A nanobody against a phytoplasma DUF2963 domain

The target, a DUF2963 domain-containing protein from Strawberry lethal yellows phytoplasma: MNYQKTFYYLDGKTKRFVVEYYPDGKLNKATWFHKDGKTINCIIEYNPKTGKKTKYTKYNPDGTVFNEIYYNPNGSIKTTKKILIIHKKTYPK

The starting nanobody: QVQLQESGGGLVQAGSSLRLACAATGSSVEIGTMGWYRQAPGKQRGMVAIISQFGFPRYADSVKGRFTISRDNAKNTVYLQMNSLKPEDTATYYCHARVNVFDDGDVETYHYWGQGTQVTVSS

Predicted starting complex, target first:
């Protein structure tokens, strides 16, 4: 059985983030919301055995994914491709 | 910042009981897993008993059945009931607390330790 806690902005009504825990108190997942309290801003996911981050997902306000970061089992950032500004090659005609 | 204050240690004879308490003060942030570790001279510090913020305990094999950990979240206090004490339980007992601090899109984990309370069990 996992546990969930919701945290609010200072108005006490607008959701700021929601945290899911395992019974032993380790983090499972943390979800942050934009200031509307409805649109997901980012999500951090955790490994149940180690308690370390596995994935970070950042979202645009329209709900599409902005970028993702994957983590090694030891919790360090894995070398993964982020969305980069890729220079378009222009071929002269 | 979180401060941990242990109490309840002392000198007792084998077979006796002691109750340790550890109160966390100095912050309104939620305290996560709390518990005790112990260290005898010349030995490494080892886990004795821990309990999550949800009341789920875990014990070292050497103390199962003799020690009971509990917590009072309203007081941010953890208790260790130590029954049937043995000379090998002699050590400095350190309170430990894990605190996760949430910021927008980030989580920082902090570990706090008490100064220790001595438990001495004579035969």
């Amino acid at each position: 059985m996992n546990y969930q806690k919701t945290f609010y902005y200072l108005d006490g009504k607008t959701k700021r983030f929601v945290v899911e825990y395992y019974p032993d108190g380790k983090l499972n997942k943390a979800t942050w919301f934009h200031k509307d309290g409805k649109t997901i801003n980012c999500i951090i996911e955790y490994n149940p055995k180690t308690g370390k981050k596995t994935k970070y997902t950042k979202y645009n306000p329209d709900g599409t994914v902005f970028n993702e970061i994957y983590y090694n089992p030891n919790g360090s950032i894995k070398t993964t491709k982020k969305i980069l500004i890729i220079h378009k090659k222009t071929y002269p005609k | 910042q979180v401060q941990l204050q242990e109490s309840g240690g002392g000198l007792v004879q084998a077979g006796s009981s002691l109750r340790l308490a550890c109160a966390a003060t100095g912050s309104s942030v939620e305290i996560g897993t709390m518990g005790w570790y112990r260290q005898a001279p010349g030995k490494q510090r080892g886990m004795v008993a821990i309990i999550s913020q949800f009341g789920f305990p875990r014990y070292a094999d050497s103390v199962k059945g003799r020690f009971t950990i509990s917590r009072d979240n309203a007081k941010n206090t953890v208790y260790l009931q130590m029954n049937s004490l043995k000379p090998e339980d002699t050590a400095t007992y350190y309170c430990h607390a894990r605190v996760n601090v949430f910021d927008d899109g980030d989580v920082e984990t902090y570990h706090y330790w008490g100064q220790g309370t001595q438990v001495t069990v004579s035969s």

The site spanned a set of target strands, bearing Tyr3, Lys5, Arg16, Phe17, Val19, Tyr21 and Trp32, and loops that included Pro23 to Leu27 and Lys53. Residues are numbered sequentially along each chain, without an antibody scheme, and every edit was to the binder. All structures and effects were computational: a prediction, not an assay, decided each outcome. Each variant was built on the best design so far, called the working design, and compared with it.

1. Phe54→Tyr in CDR2 was paired with Phe102→Leu in CDR3. Phe54 had packed against target Tyr3, Lys5, Tyr21 and Gly25, and Phe102 against target Phe17, Val19, Leu27 and Trp32. For this pair, predicted binding was far lower. No reliable pose emerged, so either the added hydroxyl or the lost ring could have been responsible.

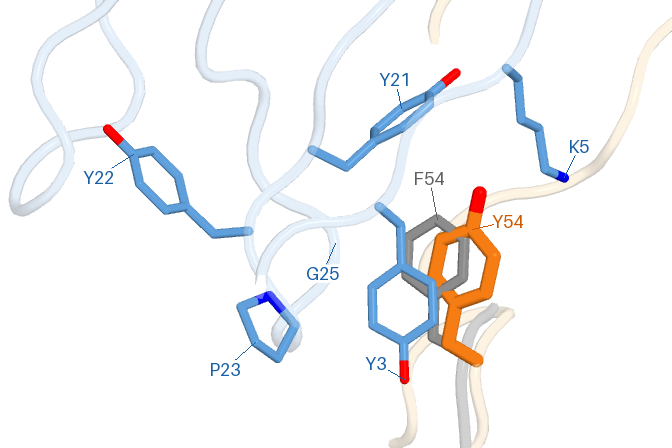
Phe54→Tyr laid onto the earlier pose near target Tyr3, Lys5 and Tyr21, with the old side chain gray, the new one orange and target residues blue. Dashes in these pictures mark polar contacts in a single prediction; the discussion ignores those that don't recur across predictions.

2. Phe54→Tyr was next combined with Asp106→Asn, which neutralized the CDR3 salt-bridge partner of target Lys53. Our model estimated that binding hardly changed. Tyr54 still lay against target Tyr3 and Tyr21, while Asn106 only grazed the surface. The salt bridge seemed dispensable, and Leu102 became the likelier cause of the previous loss.

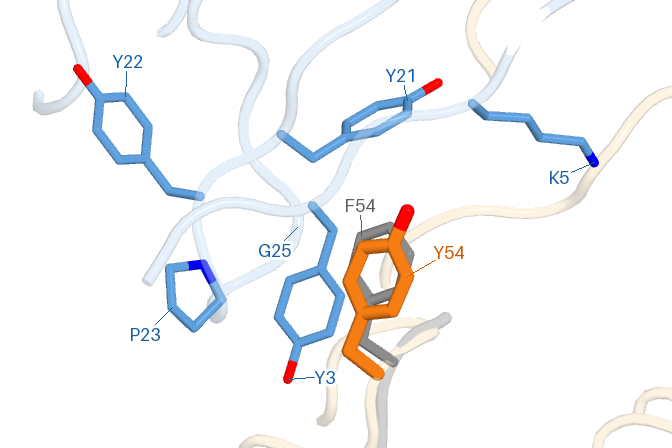
Phe54→Tyr beside target Tyr3, Lys5, Tyr21 and Gly25.

3. Thr33→Tyr in CDR1 and Ser52→Phe in CDR2 replaced small residues that had hydrogen-bonded to the backbone of target Asp24 and Pro23, respectively. Relative to the working design, predicted affinity was sharply lowered. The complex could not be placed with confidence. Large rings probably could not fit where short hydroxyl side chains had approached the loop.

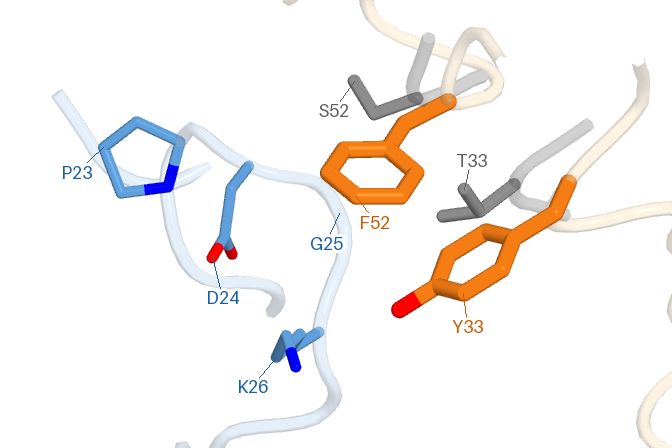
Thr33→Tyr and Ser52→Phe at the target loop from Pro23 to Lys26.

4. Arg98→Thr and Asp104→Leu both lay in CDR3. Arg98 had brushed target Asp24 to Lys26, and Asp104 had formed a salt bridge with target Arg16 and rested on Trp32. Variant and working design were predicted to bind about equally. Leu104 kept the Trp32 contact, Thr98 made no lasting contact, and binder Thr33 and Asp103 lost their hydrogen bonds. This salt bridge also appeared to contribute little.

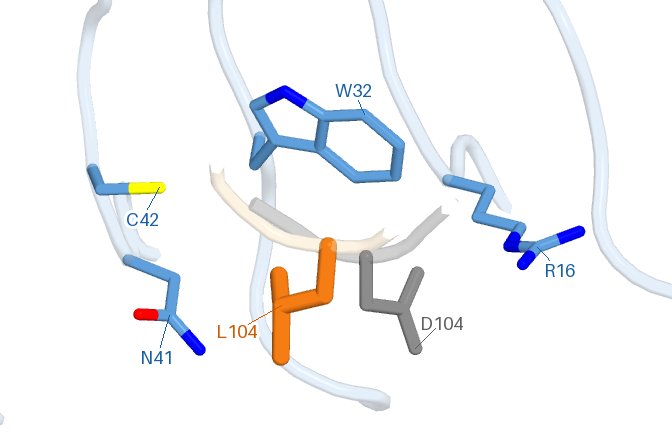
Asp104→Leu near target Arg16 and Trp32.

5. Gln53→Glu charged a CDR2 residue that had skimmed target Tyr21 and Gly25, while Phe102→Val shrank the ring on the target's hydrophobic patch. Bearing these edits, the binder was predicted to bind much less strongly. No dependable pose was found. Both smaller residues at 102 had now accompanied large losses, suggesting that the patch needed a broad ring, although Glu53 may have contributed.

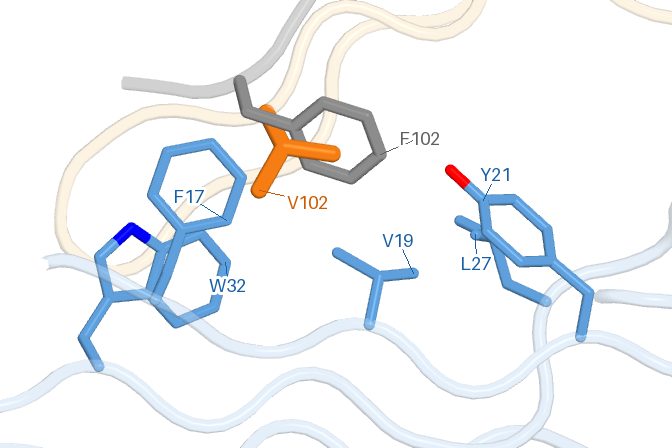
Phe102→Val laid onto the earlier pose, with target Phe17, Val19, Leu27 and Trp32.

6. Phe56→Leu in CDR2 removed a ring from target Tyr3 and Pro23, and Asn100→Val in CDR3 altered a contact with target Leu27. For these edits, computed binding was steady. Leu56 settled against target Pro23 and Asp24, and Val100 scarcely reached Leu27. Neither original side chain seemed essential.

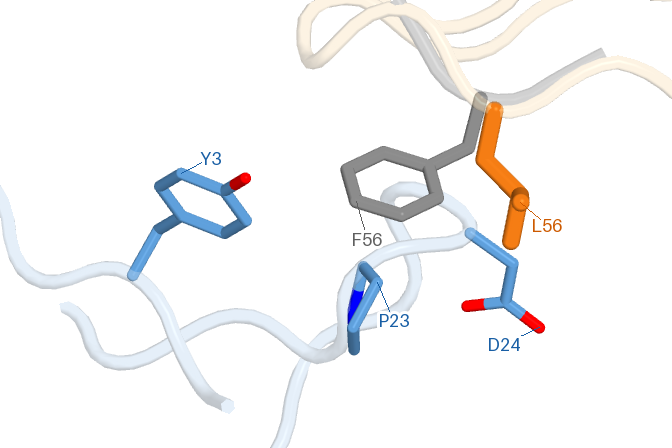
Phe56→Leu near target Tyr3, Pro23 and Asp24.

7. In CDR3, Val107→Ile enlarged a residue resting on target Trp32, and Glu108→Asp shortened one with no stable contact. Our model estimated that the pair diminished binding. Ile107 lay instead on target Val19, Leu27 and Ala30; binder Phe102 traded Leu27 for Phe7, and binder Asp103 lost its hydrogen bond to Trp32. Rearrangement of CDR3 may have been the cost, with either edit a possible cause.

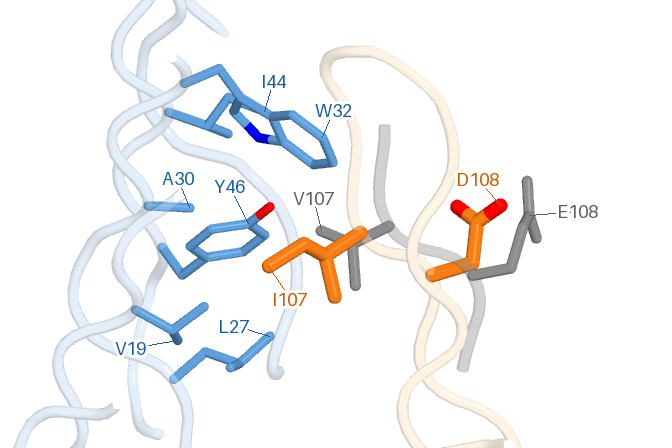
Val107→Ile and Glu108→Asp, with target Val19, Leu27, Ala30 and Trp32.

8. Glu30→Asp shortened the CDR1 salt-bridge partner of target Lys5, and Phe56→Tyr added a hydroxyl to the ring on target Tyr3 and Pro23. Predicted affinity was neither clearly raised nor lowered. Asp30 kept the bridge and touched target Phe7, while Tyr56 packed only on Pro23. Either acid apparently could reach the lysine.

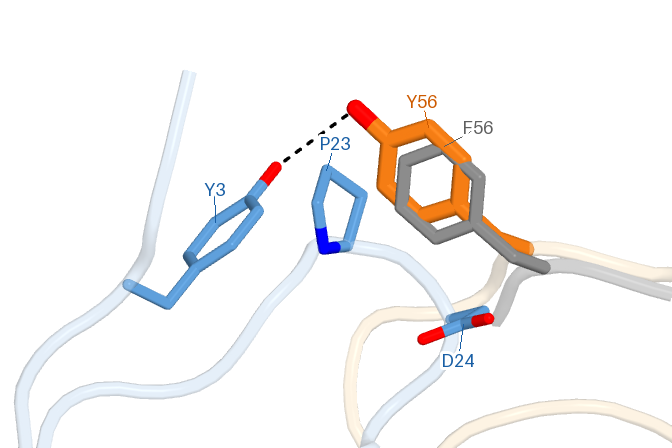
Phe56→Tyr near target Tyr3, Pro23 and Asp24.

9. Phe56→Tyr, at the same Tyr3 and Pro23 contact, was paired with Arg98→Met, which removed a charge from the fringe of the target loop. The variant was predicted to bind tighter and became the working design. Tyr56 packed on target Pro23 and Asp24, and Met98 had no persistent contact. These small shifts did not explain the gain, and neither edit could be credited alone.

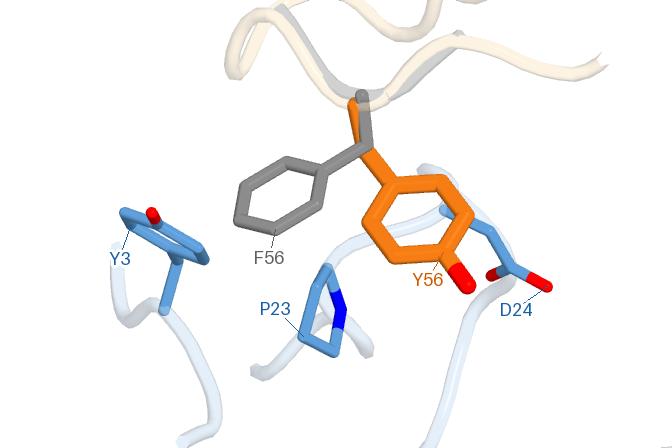
Phe56→Tyr with target Tyr3, Pro23 and Asp24.

10. Asn100→Tyr enlarged a residue that now only grazed target Tyr21 and Leu27, and Val107→Ile enlarged the one on target Trp32. Bearing both, the binder was expected to bind with about the same strength. Tyr100 packed on Tyr21 and Leu27 and hydrogen-bonded to the target Gly25 backbone. Ile107 spread across target Val19, Leu27, Trp32 and Tyr46, but binder Phe102 lost Leu27 and Trp32, perhaps offsetting the new contacts.

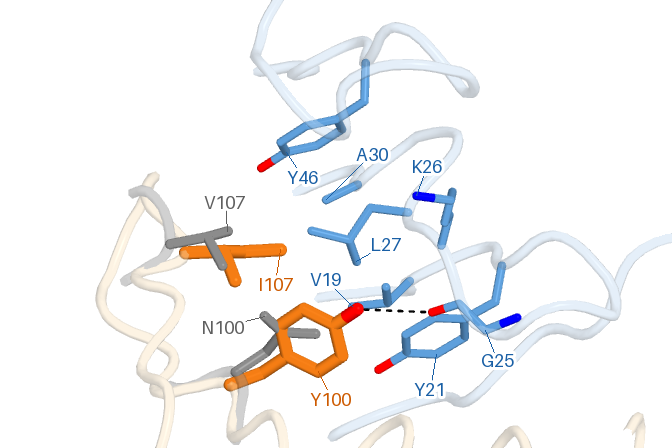
Asn100→Tyr and Val107→Ile among target Val19, Tyr21, Gly25, Leu27 and Tyr46.

11. Ser52→Asn altered the hydrogen-bond partner of target Pro23, and Gly105→Met added a side chain where CDR3 had passed lightly over target Trp32, Cys42 and Ile44. For this pair, modelled binding was far lower. Asn52 kept the serine's contacts and Met105 packed on target Trp32, Asn41 and Cys42, but binder Phe54 and Tyr56 lost packing. Crowding at 52, or loss of the glycine's backbone freedom, may have displaced the loops.

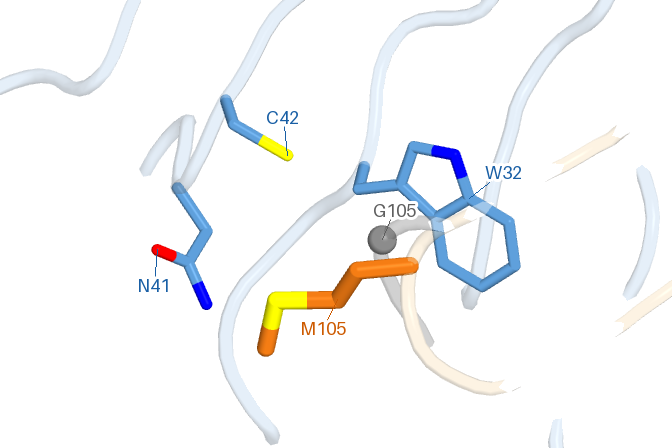
Gly105→Met beside target Trp32, Asn41 and Cys42.

12. Glu30→Asp, opposite target Lys5, was combined with Ser52→Phe, opposite target Pro23 and Asp24. Our model estimated that these edits diminished binding. The pose shifted: Asp30 kept its salt bridge, but Phe52 could not form the backbone hydrogen bond, and binder Phe54 lost target Lys5 and Gly25. Since Asp30 had been tolerated earlier, bulk at 52 was the likelier cause.

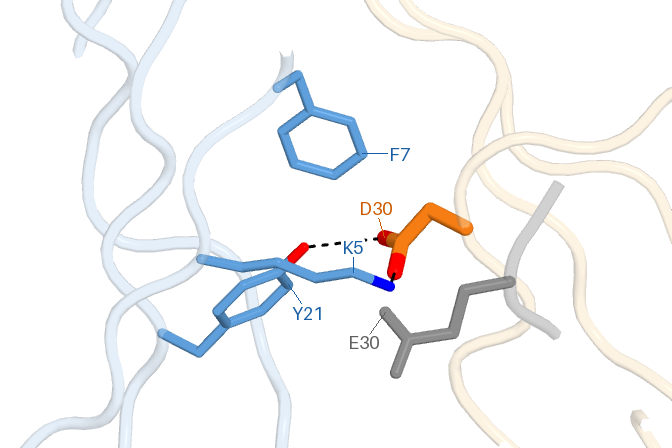
Glu30→Asp with target Lys5, Phe7 and Tyr21.

13. Met98→Arg restored arginine at a position lacking steady contact, and Asn100→Tyr again enlarged the residue grazing target Tyr21 and Leu27. Predicted affinity was raised, and the variant became the working design. Arg98 lay against target Lys26. Tyr100 packed on Tyr21 and Leu27 and hydrogen-bonded to the target Gly25 backbone, as did binder Gln53. Tyrosine plausibly suited this mix of nonpolar surface and exposed backbone, but it had brought no gain alongside Met98 and Ile107, so context seemed to matter.

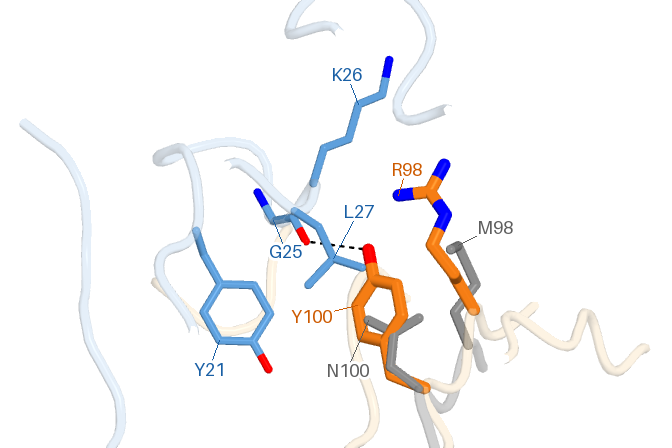
Met98→Arg and Asn100→Tyr with target Tyr21, Gly25, Lys26 and Leu27.

14. Gln53→Tyr replaced the amide bonded to target Gly25, and Phe54→Lys replaced the ring on target Tyr3, Tyr21, Pro23 and Gly25. The variant was predicted to bind more weakly than the working design. Tyr53 lost the hydrogen bond, and Lys54 packed only on Tyr3. A flexible cation near target Lys5 was probably a poor substitute for a flat ring, though the two losses could not be separated.

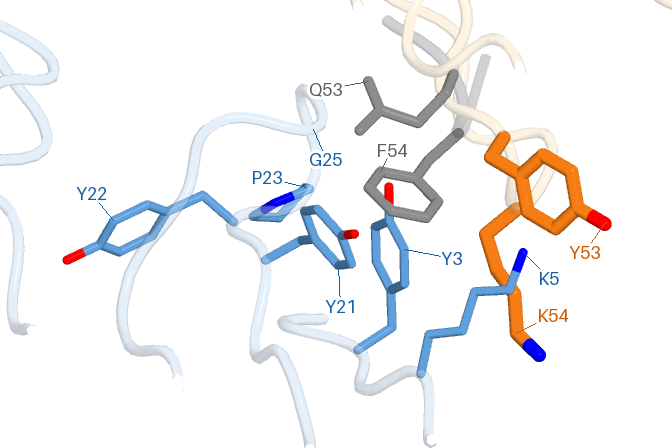
Gln53→Tyr and Phe54→Lys near target Tyr3, Lys5, Tyr21 and Gly25.

15. Tyr56→Phe removed a hydroxyl that by now hydrogen-bonded to target Tyr3, and Arg98→Trp replaced the residue on target Lys26. Bearing these edits, the binder was predicted to bind less strongly. Phe56 still packed on Tyr3 and Pro23, while Trp98 left Lys26 and only brushed target Thr50. The lost hydrogen bond, a poorly fitting indole, or both could have been responsible.

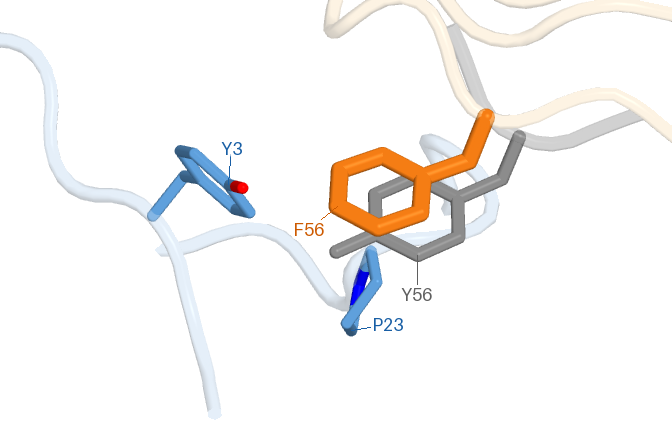
Tyr56→Phe beside target Tyr3 and Pro23.

16. Ser28→Gly changed a CDR1 residue with no stable contact, and Val107→Ile enlarged one now lying on target Leu27 and Trp32. For this pair, predicted binding was steady. Gly28 made no lasting contact, and Ile107 kept both partners and added target Val19. Isoleucine thus seemed tolerable without being useful, which hinted that Asp108 or the different background lay behind the loss in variant 7.

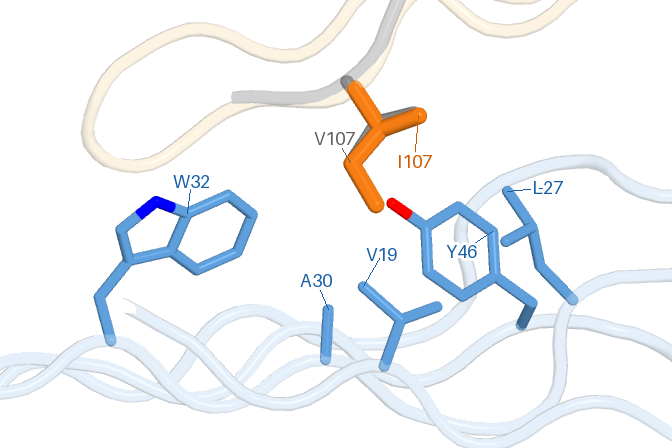
Val107→Ile among target Val19, Leu27 and Trp32.

17. Asp103→Ser changed the CDR3 residue whose backbone hydrogen-bonded to target Trp32, and Val107→Ala trimmed the side chain on target Leu27 and Trp32. Our model estimated that the edits diminished binding. Ser103 lost the bond, and Ala107 moved to target Tyr46, packing and hydrogen-bonding there. Because the Asp103 bond had been lost without penalty in variants 4 and 8, reduced nonpolar cover at 107 was a plausible, though unproven, cause.

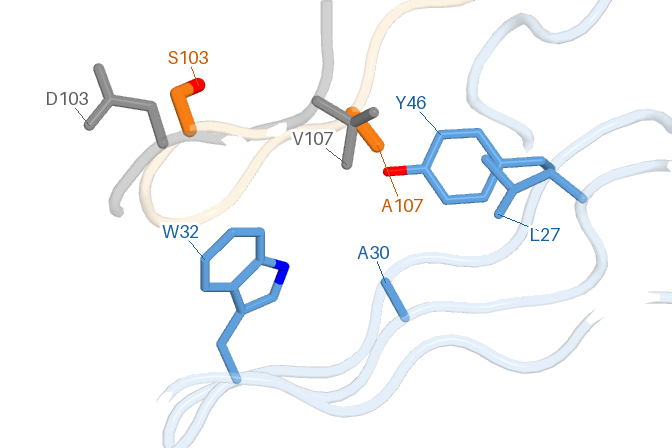
Asp103→Ser and Val107→Ala near target Leu27, Trp32 and Tyr46.

The best design overall was variant 13: QVQLQESGGGLVQAGSSLRLACAATGSSVEIGTMGWYRQAPGKQRGMVAIISQFGYPRYADSVKGRFTISRDNAKNTVYLQMNSLKPEDTATYYCHARVYVFDDGDVETYHYWGQGTQVTVSS

It differed from the start only by Phe56→Tyr and Asn100→Tyr, position 98 having returned to arginine. It was predicted to bind better than the starting nanobody, with moderate confidence in the modelled interface.

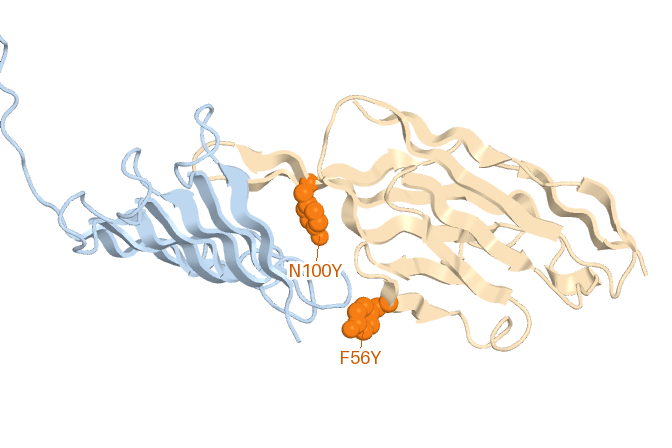
The final complex, with the target pale blue, the binder pale orange and side chains that differ from the start as orange spheres.

Although the edits always came in pairs, the predictions favored a consistent kind of binder. Its nonpolar core was Phe102 over target Phe17, Val19 and Leu27, with valine or isoleucine at 107 and an aromatic ring at 54 against target Tyr3 and Tyr21. The target's Pro23 to Gly25 loop appeared to want polar partners for its backbone: small ones at Thr33 and Ser52, with Gln53 alongside. Tyrosines at 56 and 100 combined packing with hydrogen bonding, the latter in the company of Arg98. Either acid served at 30 opposite target Lys5, while the salt bridges from 104 and 106 each seemed optional. The predictions argued against shrinking Phe102, enlarging Ser52 or trimming 107 to alanine, and for caution with lysine at 54, tryptophan at 98 and any replacement of Gly105.